Designing a minibinder against a pyridoxamine 5'-phosphate oxidase domain protein

How can a small helical protein satisfy a surface that is oily in one place and charged in the next? This site on a pyridoxamine 5'-phosphate oxidase N-terminal domain-containing protein poses that problem, with aromatic and aliphatic side chains lying beside an acidic loop and a basic helix. Our 84-residue minibinder meets it mainly through its second and third helices. All structures here are computed, as are the effects on binding judged from them; nothing is measured.

Target sequence: MSSWETVRPYFARGALAHIATLLPDGAPHSVPVWIGVEGDRLAVFMVEDSRKDRNLQRDPRVALSTTRPDQPLDMATVRGRVVERITGEAAMEVVDRIARLYTGADYDVRSGMAVFFIEPERAWSQDYSG

Starting binder: SPPPTTPSERALLRRARAVLEEAESEVKDPFDASALGDLYDIVKNEGNADMAQLESLLRNFALFIGNPDIAARLRELAEEAKRR

Folding the sequences together gives this model.
């Protein structure tokens, strides 16, 4: 059992995350993503019109998981919903903040991105590595 | 669901698939890899390909491609998909 404040750092450190979204028939779809924290929300970006972009525009429900790099037993999960989608220059500011977490630099593709903000509803973390 | 794919659209899907195969060595991160995967799902669905999604995603994927010949061919395929 964890508060959002305990779980939040797992998603703010440049660790690869996995997002689950729902296909039109309700089946799950999961892919790796870069993830960030913007205030009290998670933020994720993707190519506009990608499968996840279309899924999230249709159904806001998401799940996310991540582990500490090099320690898969130090893990976190979130279940939540998207509450906002942005594109354009405002989206690229968020994209660049996330990219800096992962590579230390702004993202090199400058357009064609969507950003979703996610409100966490359930969050959990645990380090089982001993 | 998108409508059934026509013979000319199927030919476009096969040409797109060939260019996507050439683009595989250009993939650099999870986002362009995921977009390539989504494009493969579209072009392999010769029965009911979503031409609007194909056009848009080809155009956006081309933004990731450093090889100017491959990027131009992806944009040309996007224009063809738009016309269909």
């Amino acid at each position: 059992m964890s508060s959002w404040e305990t779980v939040r750092p797992y998603f703010a450190r440049g660790a690869l995350a996995h997002i689950a979204t729902l296909l039109p028939d309700g089946a799950p779809h999961s892919v790796p993503v870069w993830i960030g924290v913007e205030g009290d929300r998670l933020a994720v970006f993707m190519v506009e019109d990608s499968r996840k972009d279309r899924n999230l525009q249709r159904d806001p429900r998401v799940a996310l998981s991540t582990t500490r790099p090099d320690q898969p037993l130090d893990m976190a999960t979130v279940r939540g919903r998207v509450v906002e989608r942005i594109t354009g220059e405002a989206a690229m500011e968020v994209v660049d903040r996330i990219a800096r977490l992962y590579t230390g630099a702004d993202y090199d593709v400058r357009s064609g991105m969507a950003v979703f903000f996610i409100e966490p509803e359930r969050a959990w973390s645990q380090d089982y590595s001993g | 669901s998108p409508p059934p794919t026509t013979p000319s659209e199927r030919a476009l899907l096969r040409r797109a698939r060939a260019v996507l195969e050439e683009a595989e060595s250009e993939v650099k991160d999870p986002f362009d890899a995921s977009a390539l995967g989504d494009l493969y799902d579209i072009v392999k669905n010769e029965g009911n390909a979503d031409m609007a999604q194909l056009e848009s995603l080809l155009r956006n994927f081309a933004l990731f491609i450093g090889n100017p010949d491959i990027a131009a061919r992806l944009r040309e395929l996007a224009e063809e998909a738009k016309r269909r």

Each trial makes substitutions in the working design, the best binder so far, and is compared with it.

1. How is binding affected by D38N and D41Q together? The prediction is much poorer. In the binder's second helix, D38 lies against the target's R51 and hydrogen-bonds to its backbone, while D41 forms a salt bridge with it. The amides remove both negative charges, a plausible cause, but the variant has no reliable pose to inspect.

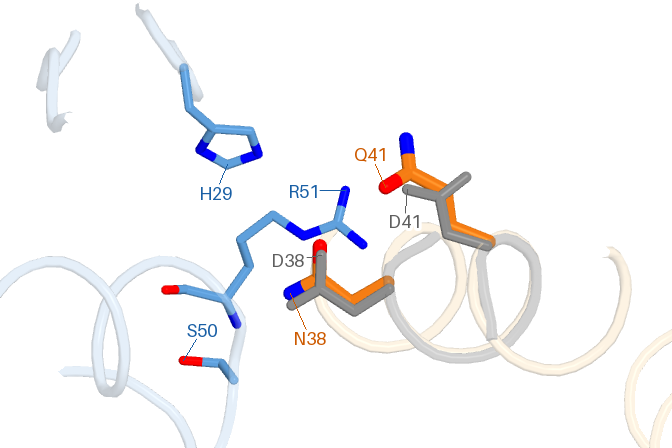
D38N and D41Q laid onto the earlier pose near the target's H29, S50 and R51, with old side chains gray, new ones orange and target residues blue. Throughout, dashed lines are the polar contacts of just the one model drawn; the description keeps to bonds found in a majority of the models.

2. Does D41E make a better binder than the working design? No, it is predicted to be poorer. Glutamate keeps the charge that pairs with the target's R51 but adds a carbon. The longer reach may suit that pairing less well, although the model cannot place this binder with confidence.

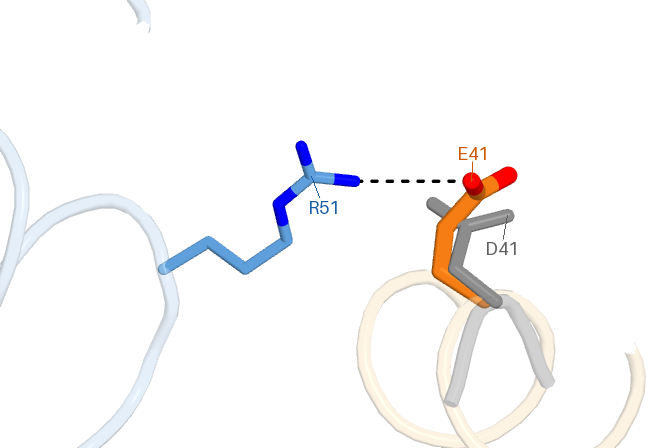
D41E beside the target's R51.

3. Does D41Q alone hold the target more firmly? No, it is predicted to hold far less firmly, again without a dependable pose. Glutamine has glutamate's length but cannot form a salt bridge with the target's R51. Since it fares worse, charge probably helps here.

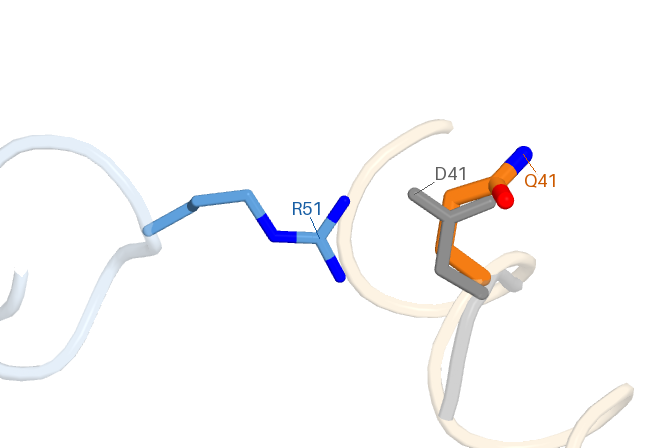
D41Q laid onto the earlier pose, with the target's R51.

4. After S8A and F31I, does the binder bind more or less avidly? Much more avidly, the model suggests. Position 8, in the first helix, makes no lasting target contact before or after. In the second helix, F31 rests on the target's V33, W34 and F45; I31 keeps W34 and F45 and trades V33 for Y107, while the binder's P30 gains the target's P32. A smaller, branched side chain may seat better among these rings, though alanine could also help by stabilizing its helix. Both substitutions enter the working design, their shares of the credit unknown.

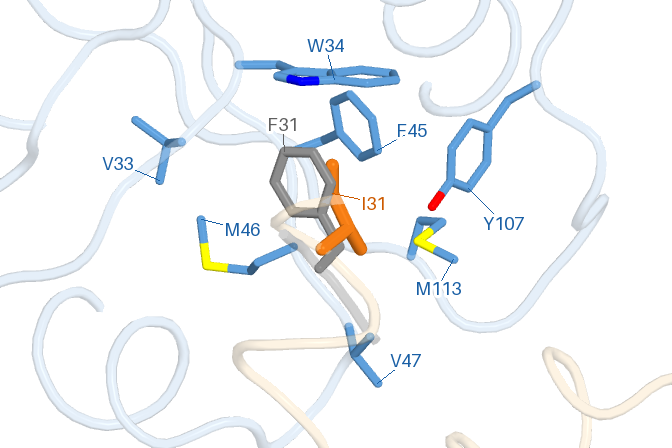
F31I among the target's V33, W34, F45, M46, V47, Y107 and M113.

5. Does a variant with D29I and L63Y at least match the working design? No, its predicted binding falls far short. The binder's loop residue D29 touches the target's W34 and hydrogen-bonds to Y107; isoleucine loses both interactions and simply rests on Y107 and D108. In the third helix, Y63 keeps leucine's contact with the target's V109 and adds S111 and G112. Other contacts shift too, with the binder's I31 leaving the target's F45. The lost hydrogen bond is a reasonable suspect, but neither substitution is isolated.

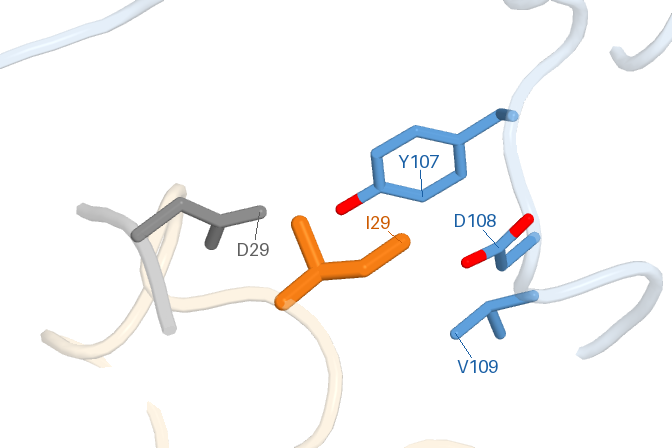
D29I near the target's Y107, D108 and V109, with the old binder laid onto the new pose.

6. What does D50S do to binding? It sharply worsens the prediction. D50, in the loop between the binder's second and third helices, forms a salt bridge with the target's R54, which serine cannot do. Aspartate may also help shape the loop, and with no trustworthy pose the cause stays open.

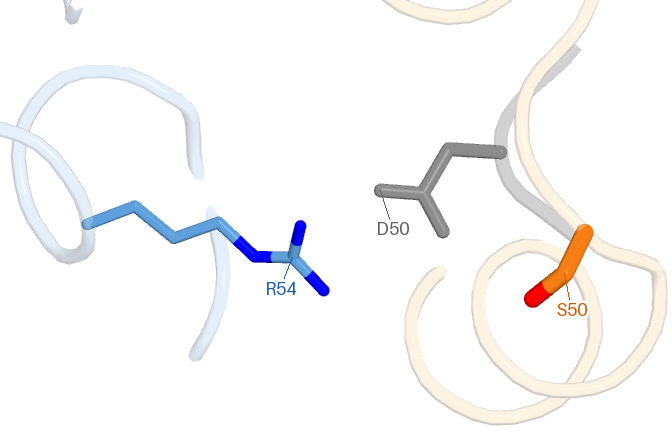
D50S laid onto the earlier pose, with the target's R54.

7. Is the I31Y version the better binder? No, it is computed to be much poorer and finds no convincing pose. I31 nestles against the target's W34, F45 and Y107. Tyrosine brings back a ring like the starting phenylalanine's and adds a hydroxyl, probably too much bulk and polarity for this spot.

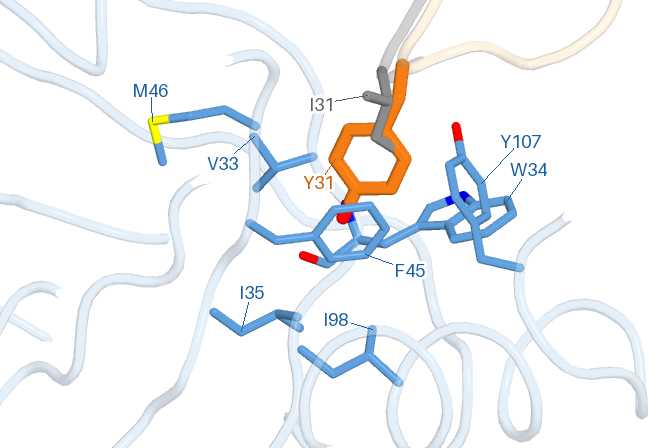
I31Y laid onto the earlier pose among the target's V33, W34, I35, F45, M46, I98 and Y107.

8. Does L57F leave the target more firmly bound? No, the expected hold is far looser. L57, in the binder's third helix, sits against the target's V47 and S50. Phenylalanine is also hydrophobic, but its rigid ring may not fit the same space; no reliable pose emerges to confirm this.

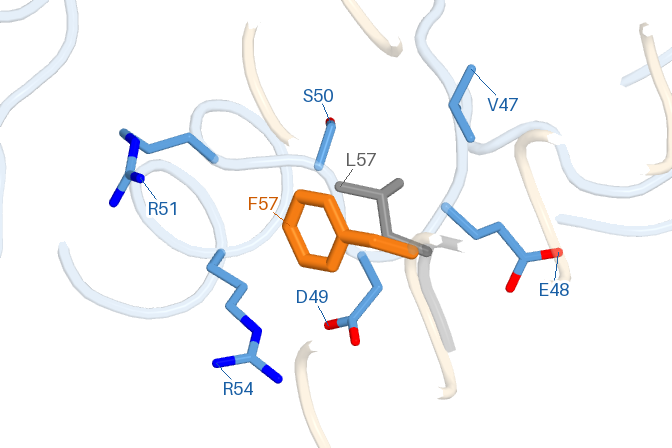
L57F laid onto the earlier pose beside the target's V47, E48, D49, S50, R51 and R54.

9. With D32A, is binding more or less avid? More avid, according to the prediction. D32, in the binder's second helix, only grazes the target's Y107, and alanine makes no persistent contact. Nearby, the binder's I31 loses Y107, and its L57 moves from the target's V47 to D49. These shifts do not explain the gain, which may come from alanine's preference for helices or from shedding a little-used charge. D32A joins the working design.

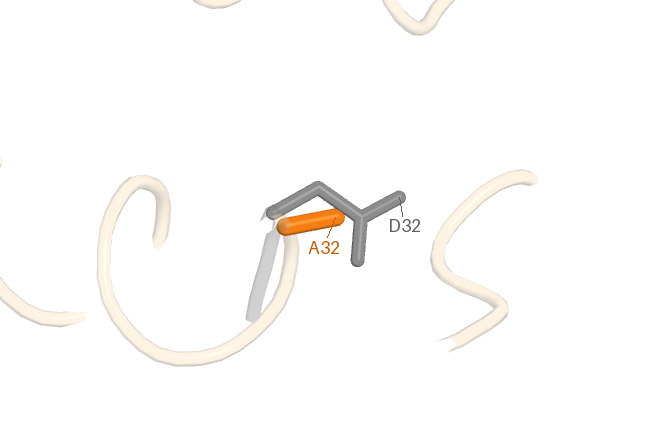
D32A, with no target residue close enough to be drawn.

10. Does pairing S34W with F64Y meet the working design's standard? No, the model puts it far below. In the binder's second helix, S34 hydrogen-bonds to the target's K52; tryptophan gives that up to lie on V31 and P32. In the third, Y64 retains phenylalanine's contacts with the target's V47, Y107, V109 and M113 and adds a hydrogen bond to Y107. Meanwhile the binder's D29 and P30 come away from the target's W34. Tryptophan may be prying them loose, though the tyrosine could share the blame.

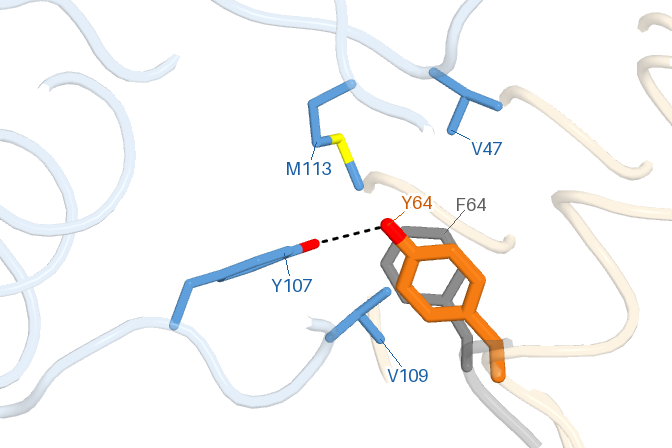
F64Y among the target's V47, Y107, V109 and M113.

11. How does binding respond to D38L and S56V? Very badly, in the prediction, and the pose becomes uncertain. The binder's D38 hydrogen-bonds to the backbone of the target's R51, and S56, in the third helix, to the target's D49. Neither hydrocarbon side chain can form such a bond, so either substitution could be responsible.

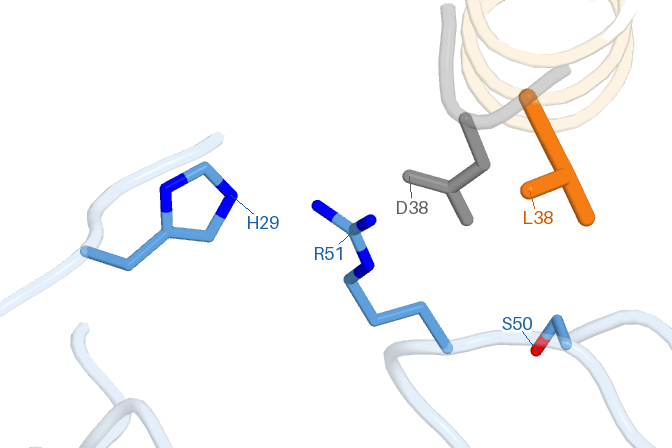
D38L near the target's H29, S50 and R51.

12. Does Q53I improve on the working design? No, the two are predicted to be on par. Q53, in the binder's third helix, hydrogen-bonds to the backbone of the target's D49 and leans on R54. Isoleucine touches both without that bond, and the salt bridge from the binder's D50 to R54 also disappears. New packing may offset these losses, and that bridge alone seems unlikely to explain trial 6. Q53 stays.

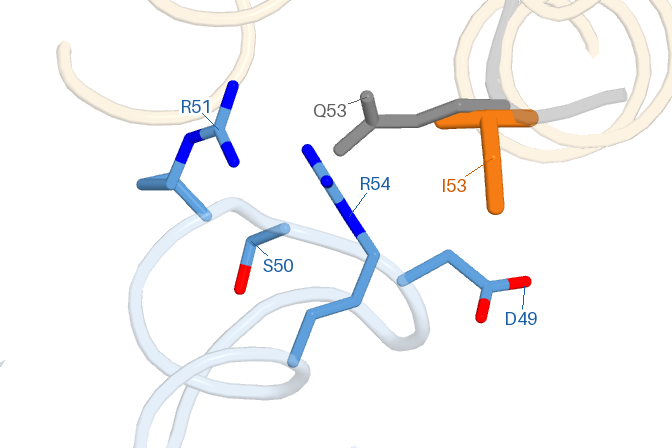
Q53I beside the target's D49, S50, R51 and R54.

13. Do L57F and N60D together give a firmer hold? No, the computed hold is much weaker. F57 leaves leucine's place on the target's D49 and S50 for R51. Along the same helix, D60 still touches the target's V47 but lacks asparagine's hydrogen bond to the E48 backbone. The binder's S34 also loses the target's K52. L57F fared badly by itself in trial 8, so it may suffice here, though an acid near the target's acidic loop could add to the cost.

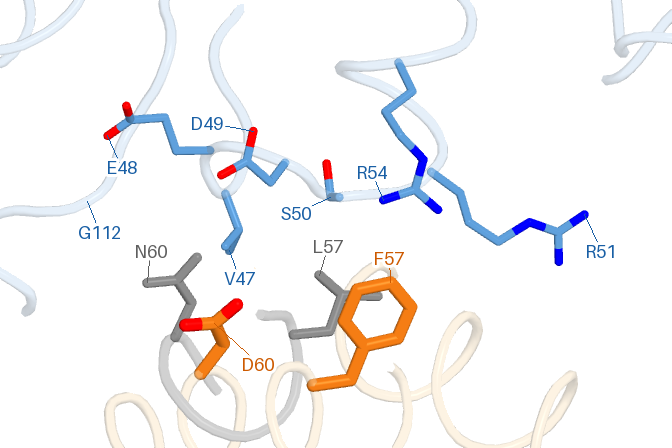
L57F and N60D with the target's V47, E48, D49, S50, R51, R54 and G112.

14. After D41E and N60V, is the target bound more or less avidly? Apparently neither; predicted binding is about unchanged. E41 has no stable contact, so the salt bridge to the target's R51 is gone. V60 gives up the hydrogen bond to the target's E48 but keeps V47 and gains G112. Since D41E alone was harmful in trial 2, valine may be compensating, although the working design has changed since then. Neither substitution is kept.

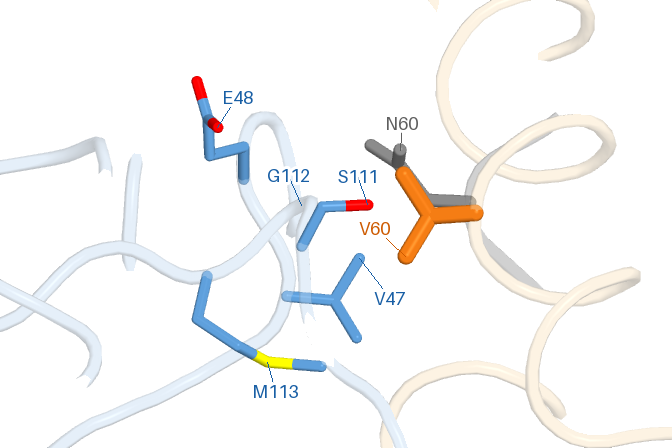
N60V beside the target's V47, E48, S111, G112 and M113.

15. Is the D38T variant at least as good as the working design? No, it is predicted to fall well short, by a large margin. Threonine preserves both the packing on the target's R51 and the backbone hydrogen bond, and adds S50, while the binder's I31 trades the target's M113 for M46 and Y107. With the local contacts intact, the missing charge is a likely cause; every replacement tried for D38 removes it.

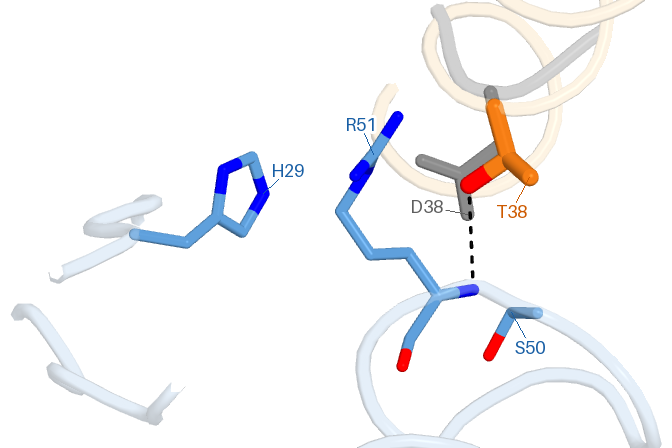
D38T near the target's H29, S50 and R51.

16. How does L63R affect binding? Hardly at all, by prediction. Arginine keeps leucine's contact with the target's V109, presumably through its hydrocarbon stem, and adds a hydrogen bond to S111. That bond brings no clear gain, perhaps because water competes for it. L63 stays.

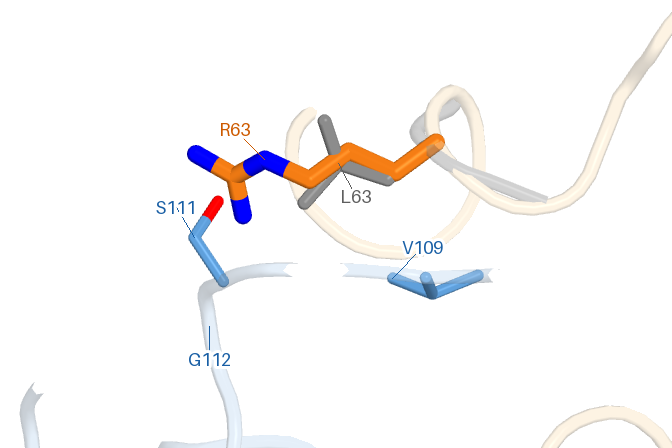
L63R beside the target's V109, S111 and G112.

The best design overall carries S8A, F31I and D32A. Its interface is modelled with confidence, and it is predicted to bind far better than the starting binder.

Final binder: SPPPTTPAERALLRRARAVLEEAESEVKDPIAASALGDLYDIVKNEGNADMAQLESLLRNFALFIGNPDIAARLRELAEEAKRR

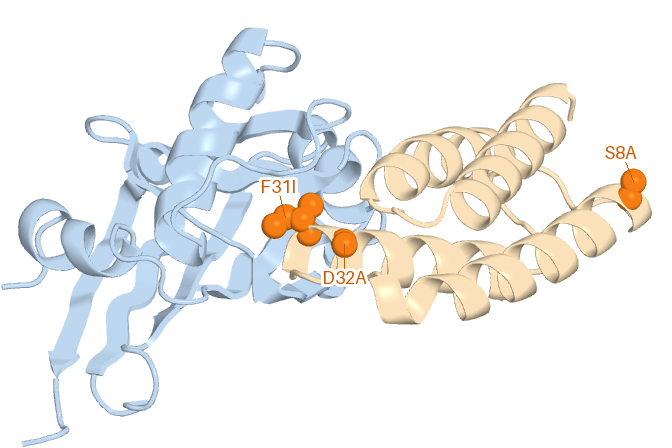
The whole final complex, with the target pale blue, the binder pale orange and side chains that differ from the start as orange spheres.

What, then, does this target want? On its hydrophobic side, the predictions favor the binder's compact I31 against the target's W34, F45 and M113, and leucine at binder position 57. The binder's P30 and F64 complete this packing, though neither is tested alone. On the basic side, they favor aspartates at binder positions 38 and 41 facing the target's R51, and at 50 facing R54. The best design also keeps hydrogen bonds from its D29, S34 and S56 to the target's Y107, K52 and D49, with less direct evidence for each.

Binder position 32 is predicted to do better with alanine than aspartate, while 53 tolerates isoleucine and 63 arginine. The predictions argue against neutralizing the aspartates that face the arginines, placing aromatic rings at binder positions 31 or 57, and assuming that an added contact means stronger binding.